# Reading a nanobody's interface with a DeoR/GlpR regulator

The starting design is a nanobody modelled against a bacterial DeoR/GlpR transcriptional regulator, possibly a single domain of it.

Target: MSFAPEVTTIVVGGILRRRTSSLVDMLSPDMLRRLHIDVAFLSCRGFTFANGMMESDLREAQLKRAMAMAAQRTVALIDTSKFGQPYTASSLLPEEVDELITGDELAPDARAQLQELGIETEYV

Starting nanobody: QVQLVESGGGSAQPGGSLRLSCAVSGSSFSIKRGGWFRQAPGKQRELVARIGKAFGITNYADSVKGRFTISRDNGWNTVYLQSNSLKPEDSAVYYCNVNTVDYELLEYFFYWGQGTQVTVSS

Predicted starting complex, target first:
Amino acid sequence: MSFAPEVTTIVVGGILRRRTSSLVDMLSPDMLRRLHIDVAFLSCRGFTFANGMMESDLREAQLKRAMAMAAQRTVALIDTSKFGQPYTASSLLPEEVDELITGDELAPDARAQLQELGIETEYV
Amino acid sequence: QVQLVESGGGSAQPGGSLRLSCAVSGSSFSIKRGGWFRQAPGKQRELVARIGKAFGITNYADSVKGRFTISRDNGWNTVYLQSNSLKPEDSAVYYCNVNTVDYELLEYFFYWGQGTQVTVSS
């Protein structure tokens, strides 16, 4: 088995709200180009098929959006309770979500919509 | 500004094959993914296949799984759709799509080609 390459992983959640405000203020376009993020795991407060991944805090939504754009790969972590729950600001629109991990109890209608959008989903 | 030109469409008989190509030109800073969509007369445009840039993860509409294969060259100058075992139901205008990111605007951009007709005789 060969050595696995080093992977830069960023997990962004609600517990970092005060720090995320500071990080968003520091993330210029030039700094985003210099970030070498292999995988970003992103959570959200709610998800709707109209507005995508949503946050109650605009700065947190902006941080999550910036991280997704700087990462080679983005994985959305959205438990089933968050589906159908709208909030104030979108971080990623539905068409911008590539991969998603959610609970295996997700309703068939929601599963069908994820598949129709072409979102690669893992049910756990 | 990204520009997309589709080619390789045309007529085929049932069970036949066509290889669609999408030439990608212009300024393409941060491609996130490429894809193929299709639209038959009187119907909404639908996803056919998609491929992500970073890891090559593919996704296919159920109607084409096992028959169609999306790919791209290493430089992302061309995105391909190999369409095998064609059916009359596959007749449509096929559109290439590329999604990019702009870090200065914090925006995703969706670029579309003009389309290429695929017609499968009945």
């Amino acid at each position: 088995m060969s050595f696995a390459p080093e992977v830069t992983t960023i997990v962004v959640g609600g517990i970092l709200r005060r720090r995320t405000s500071s990080l968003v203020d520091m993330l210029s376009p030039d700094m985003l180009r210099r970030l070498h993020i292999d995988v970003a795991f992103l959570s959200c407060r709610g998800f709707t098929f109209a507005n995508g991944m949503m946050e109650s805090d605009l700065r947190e939504a902006q941080l999550k959006r910036a991280m997704a754009m700087a990462a080679q790969r983005t994985v959305a972590l959205i438990d089933t309770s968050k589906f159908g729950q709208p909030y104030t600001a979108s971080s990623l629109l539905p068409e911008e979500v590539d991969e998603l991990i959610t609970g295996d109890e997700l309703a068939p209608d929601a599963r069908a919509q994820l598949q129709e959008l072409g979102i690669e989903t893992e049910y756990v | 500004q990204v520009q997309l030109v589709e080619s390789g469409g045309g007529s085929a008989q049932p069970g036949g094959s066509l290889r669609l190509s999408c030439a990608v030109s212009g300024s393409s800073f941060s491609i996130k993914r490429g894809g193929w969509f299709r639209q038959a007369p009187g119907k909404q445009r639908e996803l056919v296949a998609r491929i992500g840039k970073a890891f090559g993860i593919t996704n296919y509409a159920d109607s084409v799984k096992g028959r169609f294969t999306i790919s791209r060259d290493n430089g992302w100058n061309t995105v391909y759709l190999q369409s095998n075992s064609l059916k009359p139901e596959d007749s449509a205008v096929y559109y290439c799509n590329v999604n990019t990111v702009d870090y200065e605007l914090l925006e995703y951009f969706f670029y579309w080609g003009q389309g290429t007709q695929v017609t499968v005789s009945s």

Numbering is sequential along each chain. The nanobody's CDR3 loop lies across target helices, with several side chains gathered around target M69. CDR1 reaches target A68, A71, E95 and D98, while CDR2 meets target Q72, R73 and G118. Every structure and binding verdict here is computed, not measured.

## 1. R33Q+V101P+Y103W

Binder R33, in CDR1, forms a salt bridge with target D98. In CDR3, V101 touches target M69, and Y103 rests against target P29, L32, R33 and M69. Does R33Q+V101P+Y103W improve affinity?

Prediction: No, affinity drops, and no reliable pose emerges. The lost charge, a stiffer loop or the larger ring could each be responsible.

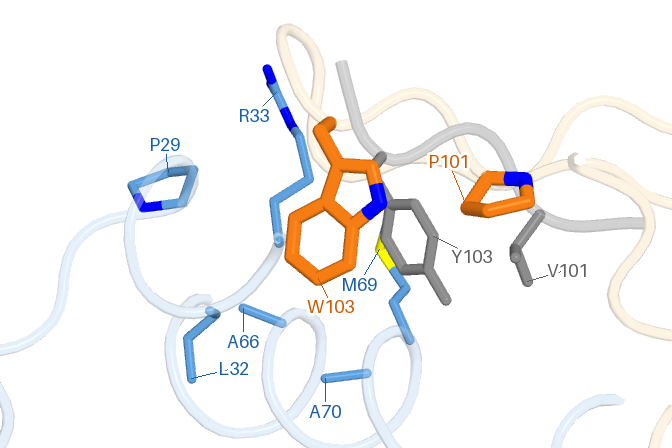
Y103W and V101P near target P29, L32, R33 and M69, with old side chains gray, new ones orange and target residues blue. In every panel, a dashed line is a polar contact in that particular model; only those that persist from model to model count as bonds in the text.

## 2. E104I+E107I

In CDR3, binder E104 pairs with target R33, and binder E107 with target R65. Does E104I+E107I do anything to binding?

Prediction: Yes, it weakens it, leaving the pose uncertain. Isoleucine cannot form either salt bridge, though we cannot tell which substitution matters more.

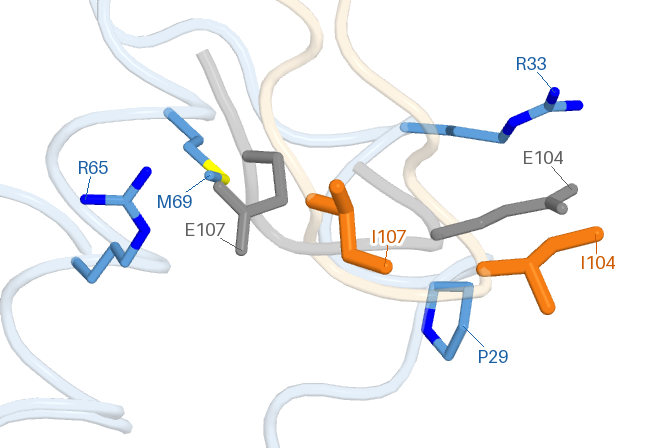
E104I and E107I beside target P29, R33 and R65.

## 3. K32H

Binder K32, in CDR1, hydrogen-bonds to the backbone of target A68 and A71. Suppose we swap in K32H. Is that an upgrade?

Prediction: Yes, an upgrade, and it becomes the running best. Histidine gives up those bonds and leans on target M69, while binder K53 and A54 gain contacts with target Q72. A compact ring may let the neighboring CDR2 settle closer.

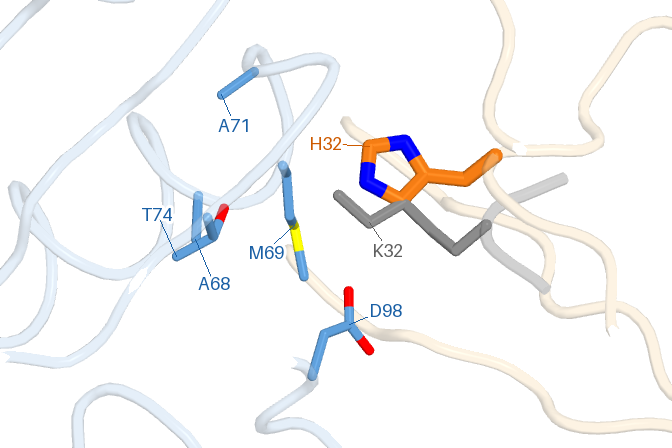
K32H among target A68, M69, A71 and D98.

## 4. R33Q+G52S+F110V

Binder R33 still pairs with target D98, G52 in CDR2 has no steady contact, and F110 in CDR3 lies against target E95 and E96. Can you tell whether R33Q+G52S+F110V improves affinity?

Prediction: No, affinity drops sharply, with no dependable pose. Both variants containing R33Q fare worse, which casts suspicion on the missing salt bridge without isolating it.

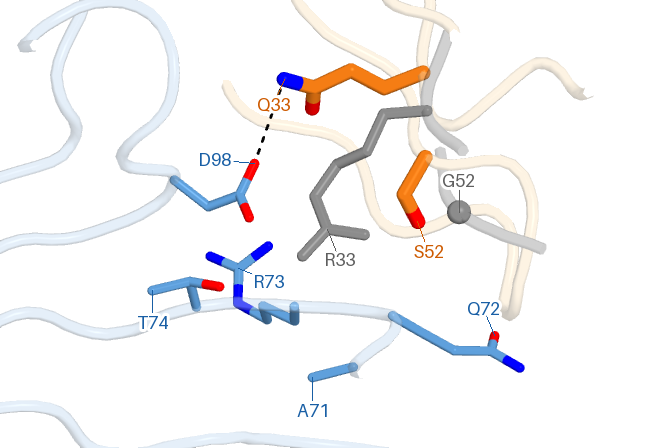
R33Q and G52S near target Q72, R73 and D98.

## 5. D102S+Y103F

In CDR3, binder D102 has no steady partner, while Y103 covers the patch around target L32 and hydrogen-bonds to the backbone of target M69. Does D102S+Y103F change binding at all?

Prediction: Yes, it strengthens it, and both substitutions stay. F103 loses the hydrogen bond but keeps the packing and adds target A70, while S102 grazes target M69. This largely nonpolar patch may suit a plain ring, although removing the aspartate could also help.

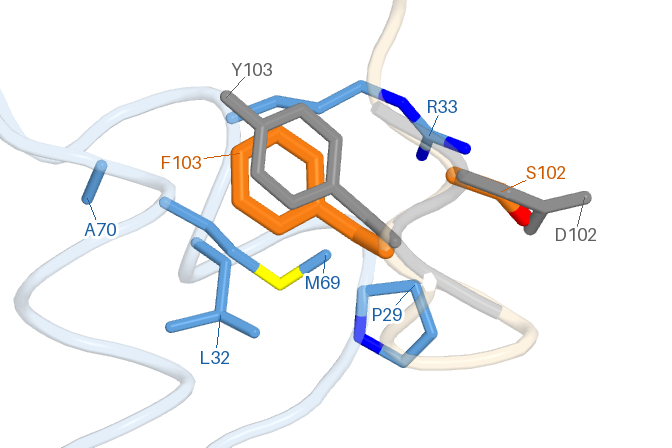
Y103F and D102S by target P29, L32, M69 and A70.

## 6. S30G+G52L+L106F

Binder S30 in CDR1 and G52 in CDR2 make no lasting contact. L106, in CDR3, sits against target Q62, R65, A66 and M69. Would S30G+G52L+L106F be an upgrade?

Prediction: Yes, and all three join the running best. G30 remains unengaged, L52 reaches target D98, and F106 covers the same residues as leucine, though the backbone hydrogen bond to target R65 goes. Fuller packing at either site may explain the gain.

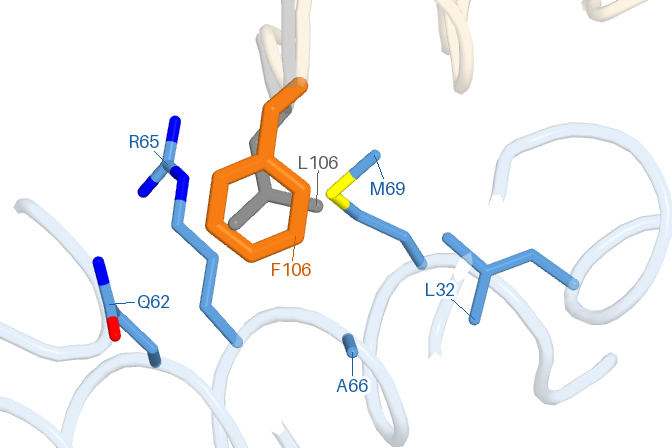
L106F against target Q62, R65, A66 and M69.

## 7. L52T+F106N

Binder L52 now touches target D98, and F106 lies along the helix bearing target A66 and M69. Does L52T+F106N raise affinity?

Prediction: No, affinity falls steeply and the pose is unresolved, so L52 and F106 stay. Both replacements are smaller and more polar, probably sacrificing buried surface.

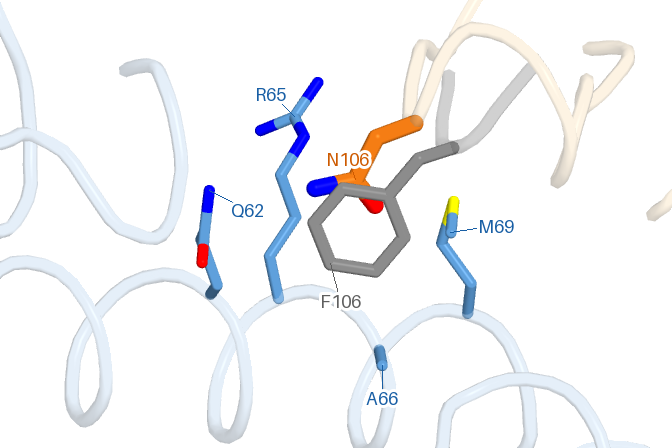
F106N beside target Q62, R65, A66 and M69.

## 8. R50K+Y108R

Binder R50, in CDR2, pairs with target D98 and hydrogen-bonds to the backbone of target G118. Y108, in CDR3, nestles among target R65, M69, L92 and E96. Does R50K+Y108R affect binding?

Prediction: Yes, it weakens it greatly, and no trustworthy pose remains. Lysine keeps the charge but offers fewer hydrogen bonds, while arginine at 108 would bring positive charge near target R65. Either could hurt.

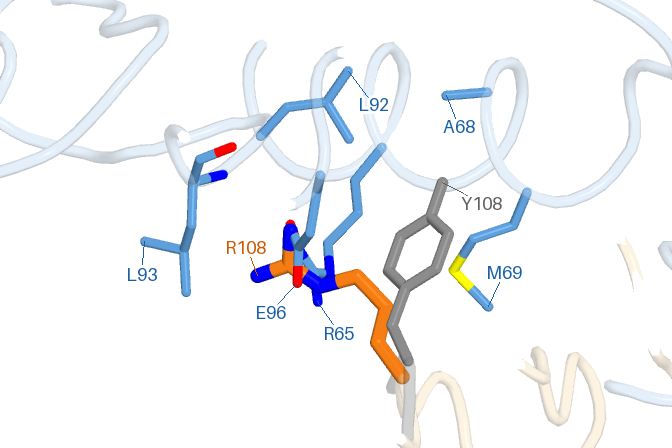
Y108R overlaid on the earlier design's pose, near target R65, M69, L92 and E96.

## 9. E107A

Binder E107 forms a salt bridge with target R65 but also sits near the like-charged target E96. Suppose we try E107A. Is that an upgrade?

Prediction: No, a large downgrade, without a convincing pose. In this background, the attraction seems to be worth more than the repulsion costs.

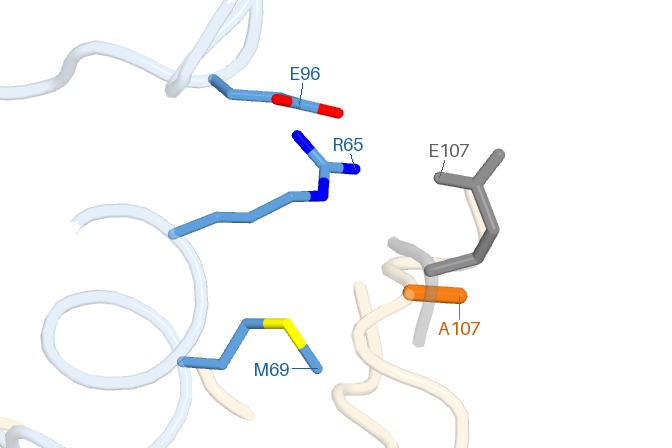
E107A overlaid on the earlier design's pose, near target R65 and E96.

## 10. R50Y+F106Y

Binder R50 holds target D98 and G118, and F106 rests on target Q62, R65, A66 and M69. Will R50Y+F106Y improve affinity?

Prediction: No, affinity drops heavily, and the placement is uncertain. Tyrosine at 50 forfeits a salt bridge, and at 106 it may bury a hydroxyl with no partner. The variant does not separate these effects.

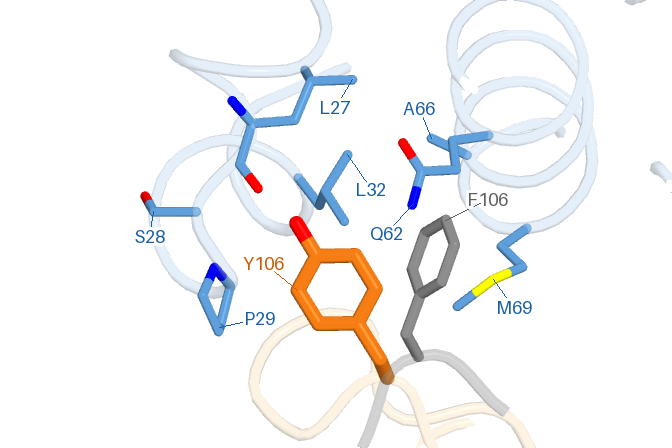
F106Y overlaid on the earlier design's pose, near target L32, Q62, A66 and M69.

## 11. N99L+E107A

Binder N99, in CDR3, has no steady target contact, and E107 still lies between target R65 and E96. Does N99L+E107A do anything to binding?

Prediction: Yes, it strengthens it, and both are carried forward. A107 only brushes target R65 and M69, and L99 finds no steady partner. Elsewhere, binder H32 gains a hydrogen bond to target D98 and binder R33 one to the backbone of target V97, while binder R50 releases target G118.

Since E107A alone fares much worse on the same running best, N99L makes the difference. It may act indirectly, by reshaping the loop, but is never tried by itself.

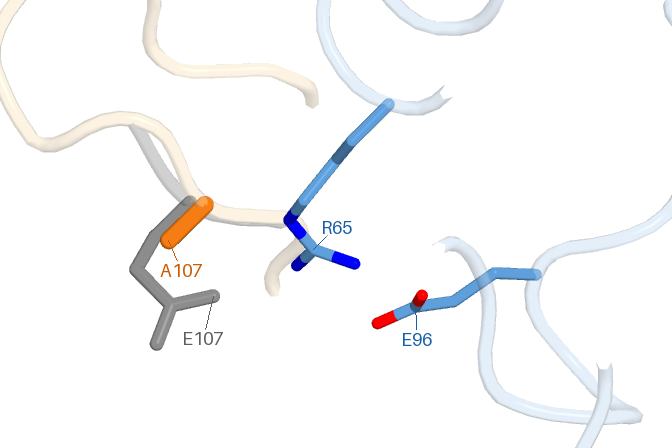
E107A near target R65 and E96.

## 12. S102N+Y108F

Binder S102 skims target M69. Y108, alongside its packing, now hydrogen-bonds to the backbone of target M69. Would swapping in S102N+Y108F be an upgrade?

Prediction: No, a severe downgrade, with no reliable pose. Phenylalanine lacks the hydroxyl that probably anchors Y108, though the bulkier N102 may share the blame.

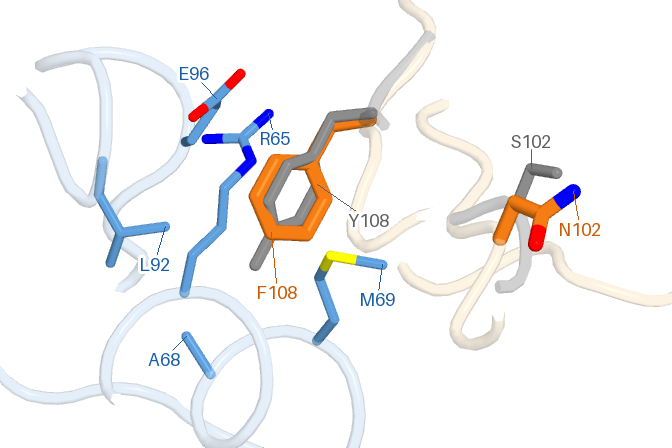
Y108F and S102N overlaid on the earlier design's pose, near target R65, M69 and L92.

## 13. F55S+F103L+Y108P

Binder F55, in CDR2, no longer has a steady contact, while F103 and Y108 both press on target M69 and its surroundings. Does F55S+F103L+Y108P improve affinity?

Prediction: No, affinity plunges and the pose is in doubt. Losing both CDR3 rings likely strips away central packing, and proline may also distort the loop.

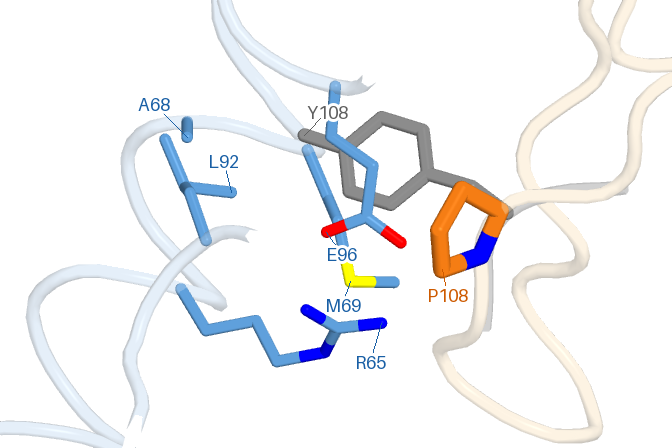
Y108P overlaid on the earlier design's pose, near target R65, M69, L92 and E96.

## 14. R50Y+Y108W+F110K

Binder R50 hydrogen-bonds to the backbone of target D98, Y108 sits between target M69 and L92, and F110 touches target E95. Does R50Y+Y108W+F110K alter binding?

Prediction: Yes, it weakens it substantially, with no settled pose. Tryptophan may be too large for the tyrosine's site, but the other substitutions could equally be responsible.

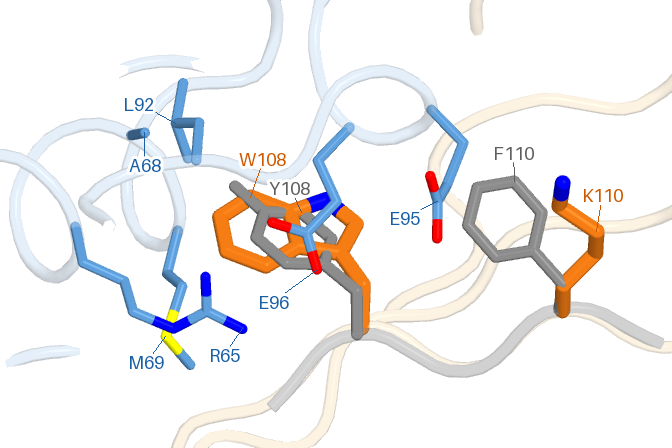
Y108W and F110K near target M69, L92, E95 and E96.

## 15. F29S+F55G+F110S

Binder F29 in CDR1 and F55 in CDR2 have no steady contacts, and F110 touches only target E95. Suppose we make F29S+F55G+F110S. Is that an upgrade?

Prediction: Yes, an upgrade, and all three are kept. None of the new residues steadily touches the target, so the contacts do not explain the gain.

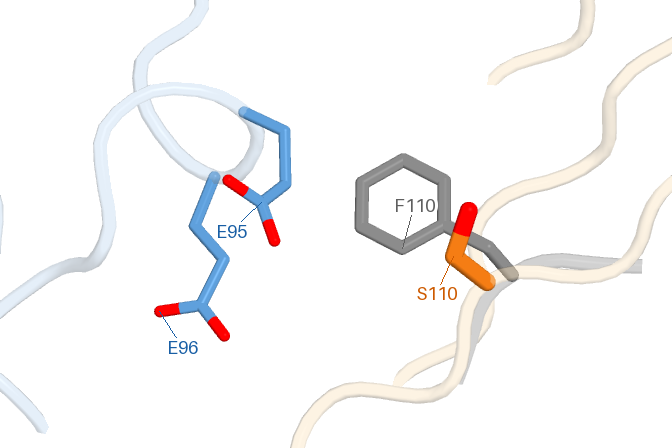
F110S near target E95 and E96.

## What the target wants

Variant 15 is the overall best, with a confidently modelled interface and predicted binding far better than the start. It carries F29S+S30G+K32H+G52L+F55G+N99L+D102S+Y103F+L106F+E107A+F110S.

Final nanobody: QVQLVESGGGSAQPGGSLRLSCAVSGSSSGIHRGGWFRQAPGKQRELVARILKAGGITNYADSVKGRFTISRDNGWNTVYLQSNSLKPEDSAVYYCNVLTVSFELFAYFSYWGQGTQVTVSS

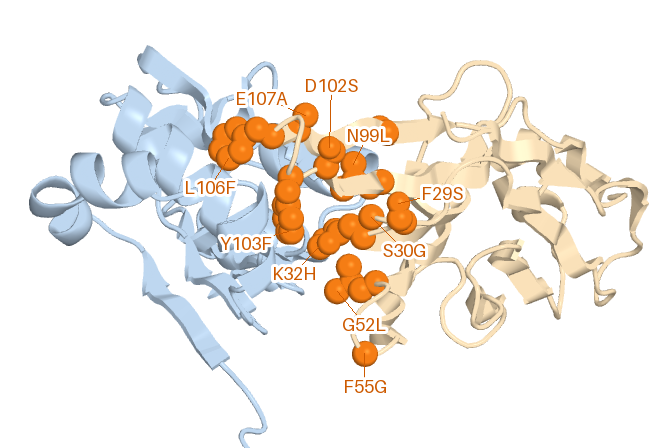
The final complex, with the target pale blue, the binder pale orange and side chains that differ from the start as orange spheres.

The predictions favor a cluster of CDR3 rings around target M69: phenylalanine at binder 103 and 106, and tyrosine at 108, which both packs and hydrogen-bonds. Every variant replacing Y108 fares much worse, although each includes other substitutions.

Around that core, they favor polar partners for target D98, supplied by binder H32, R33 and R50, and they retain binder E104 opposite target R33. Binder L52 ends up against target R73, and small residues suffice at binder 29, 55 and 110.

The predictions argue against combinations that replace binder R33 or R50, make position 106 polar, or remove the central rings. They also disfavor giving up the salt bridge from binder E107 to target R65, unless leucine at binder 99 comes with the change.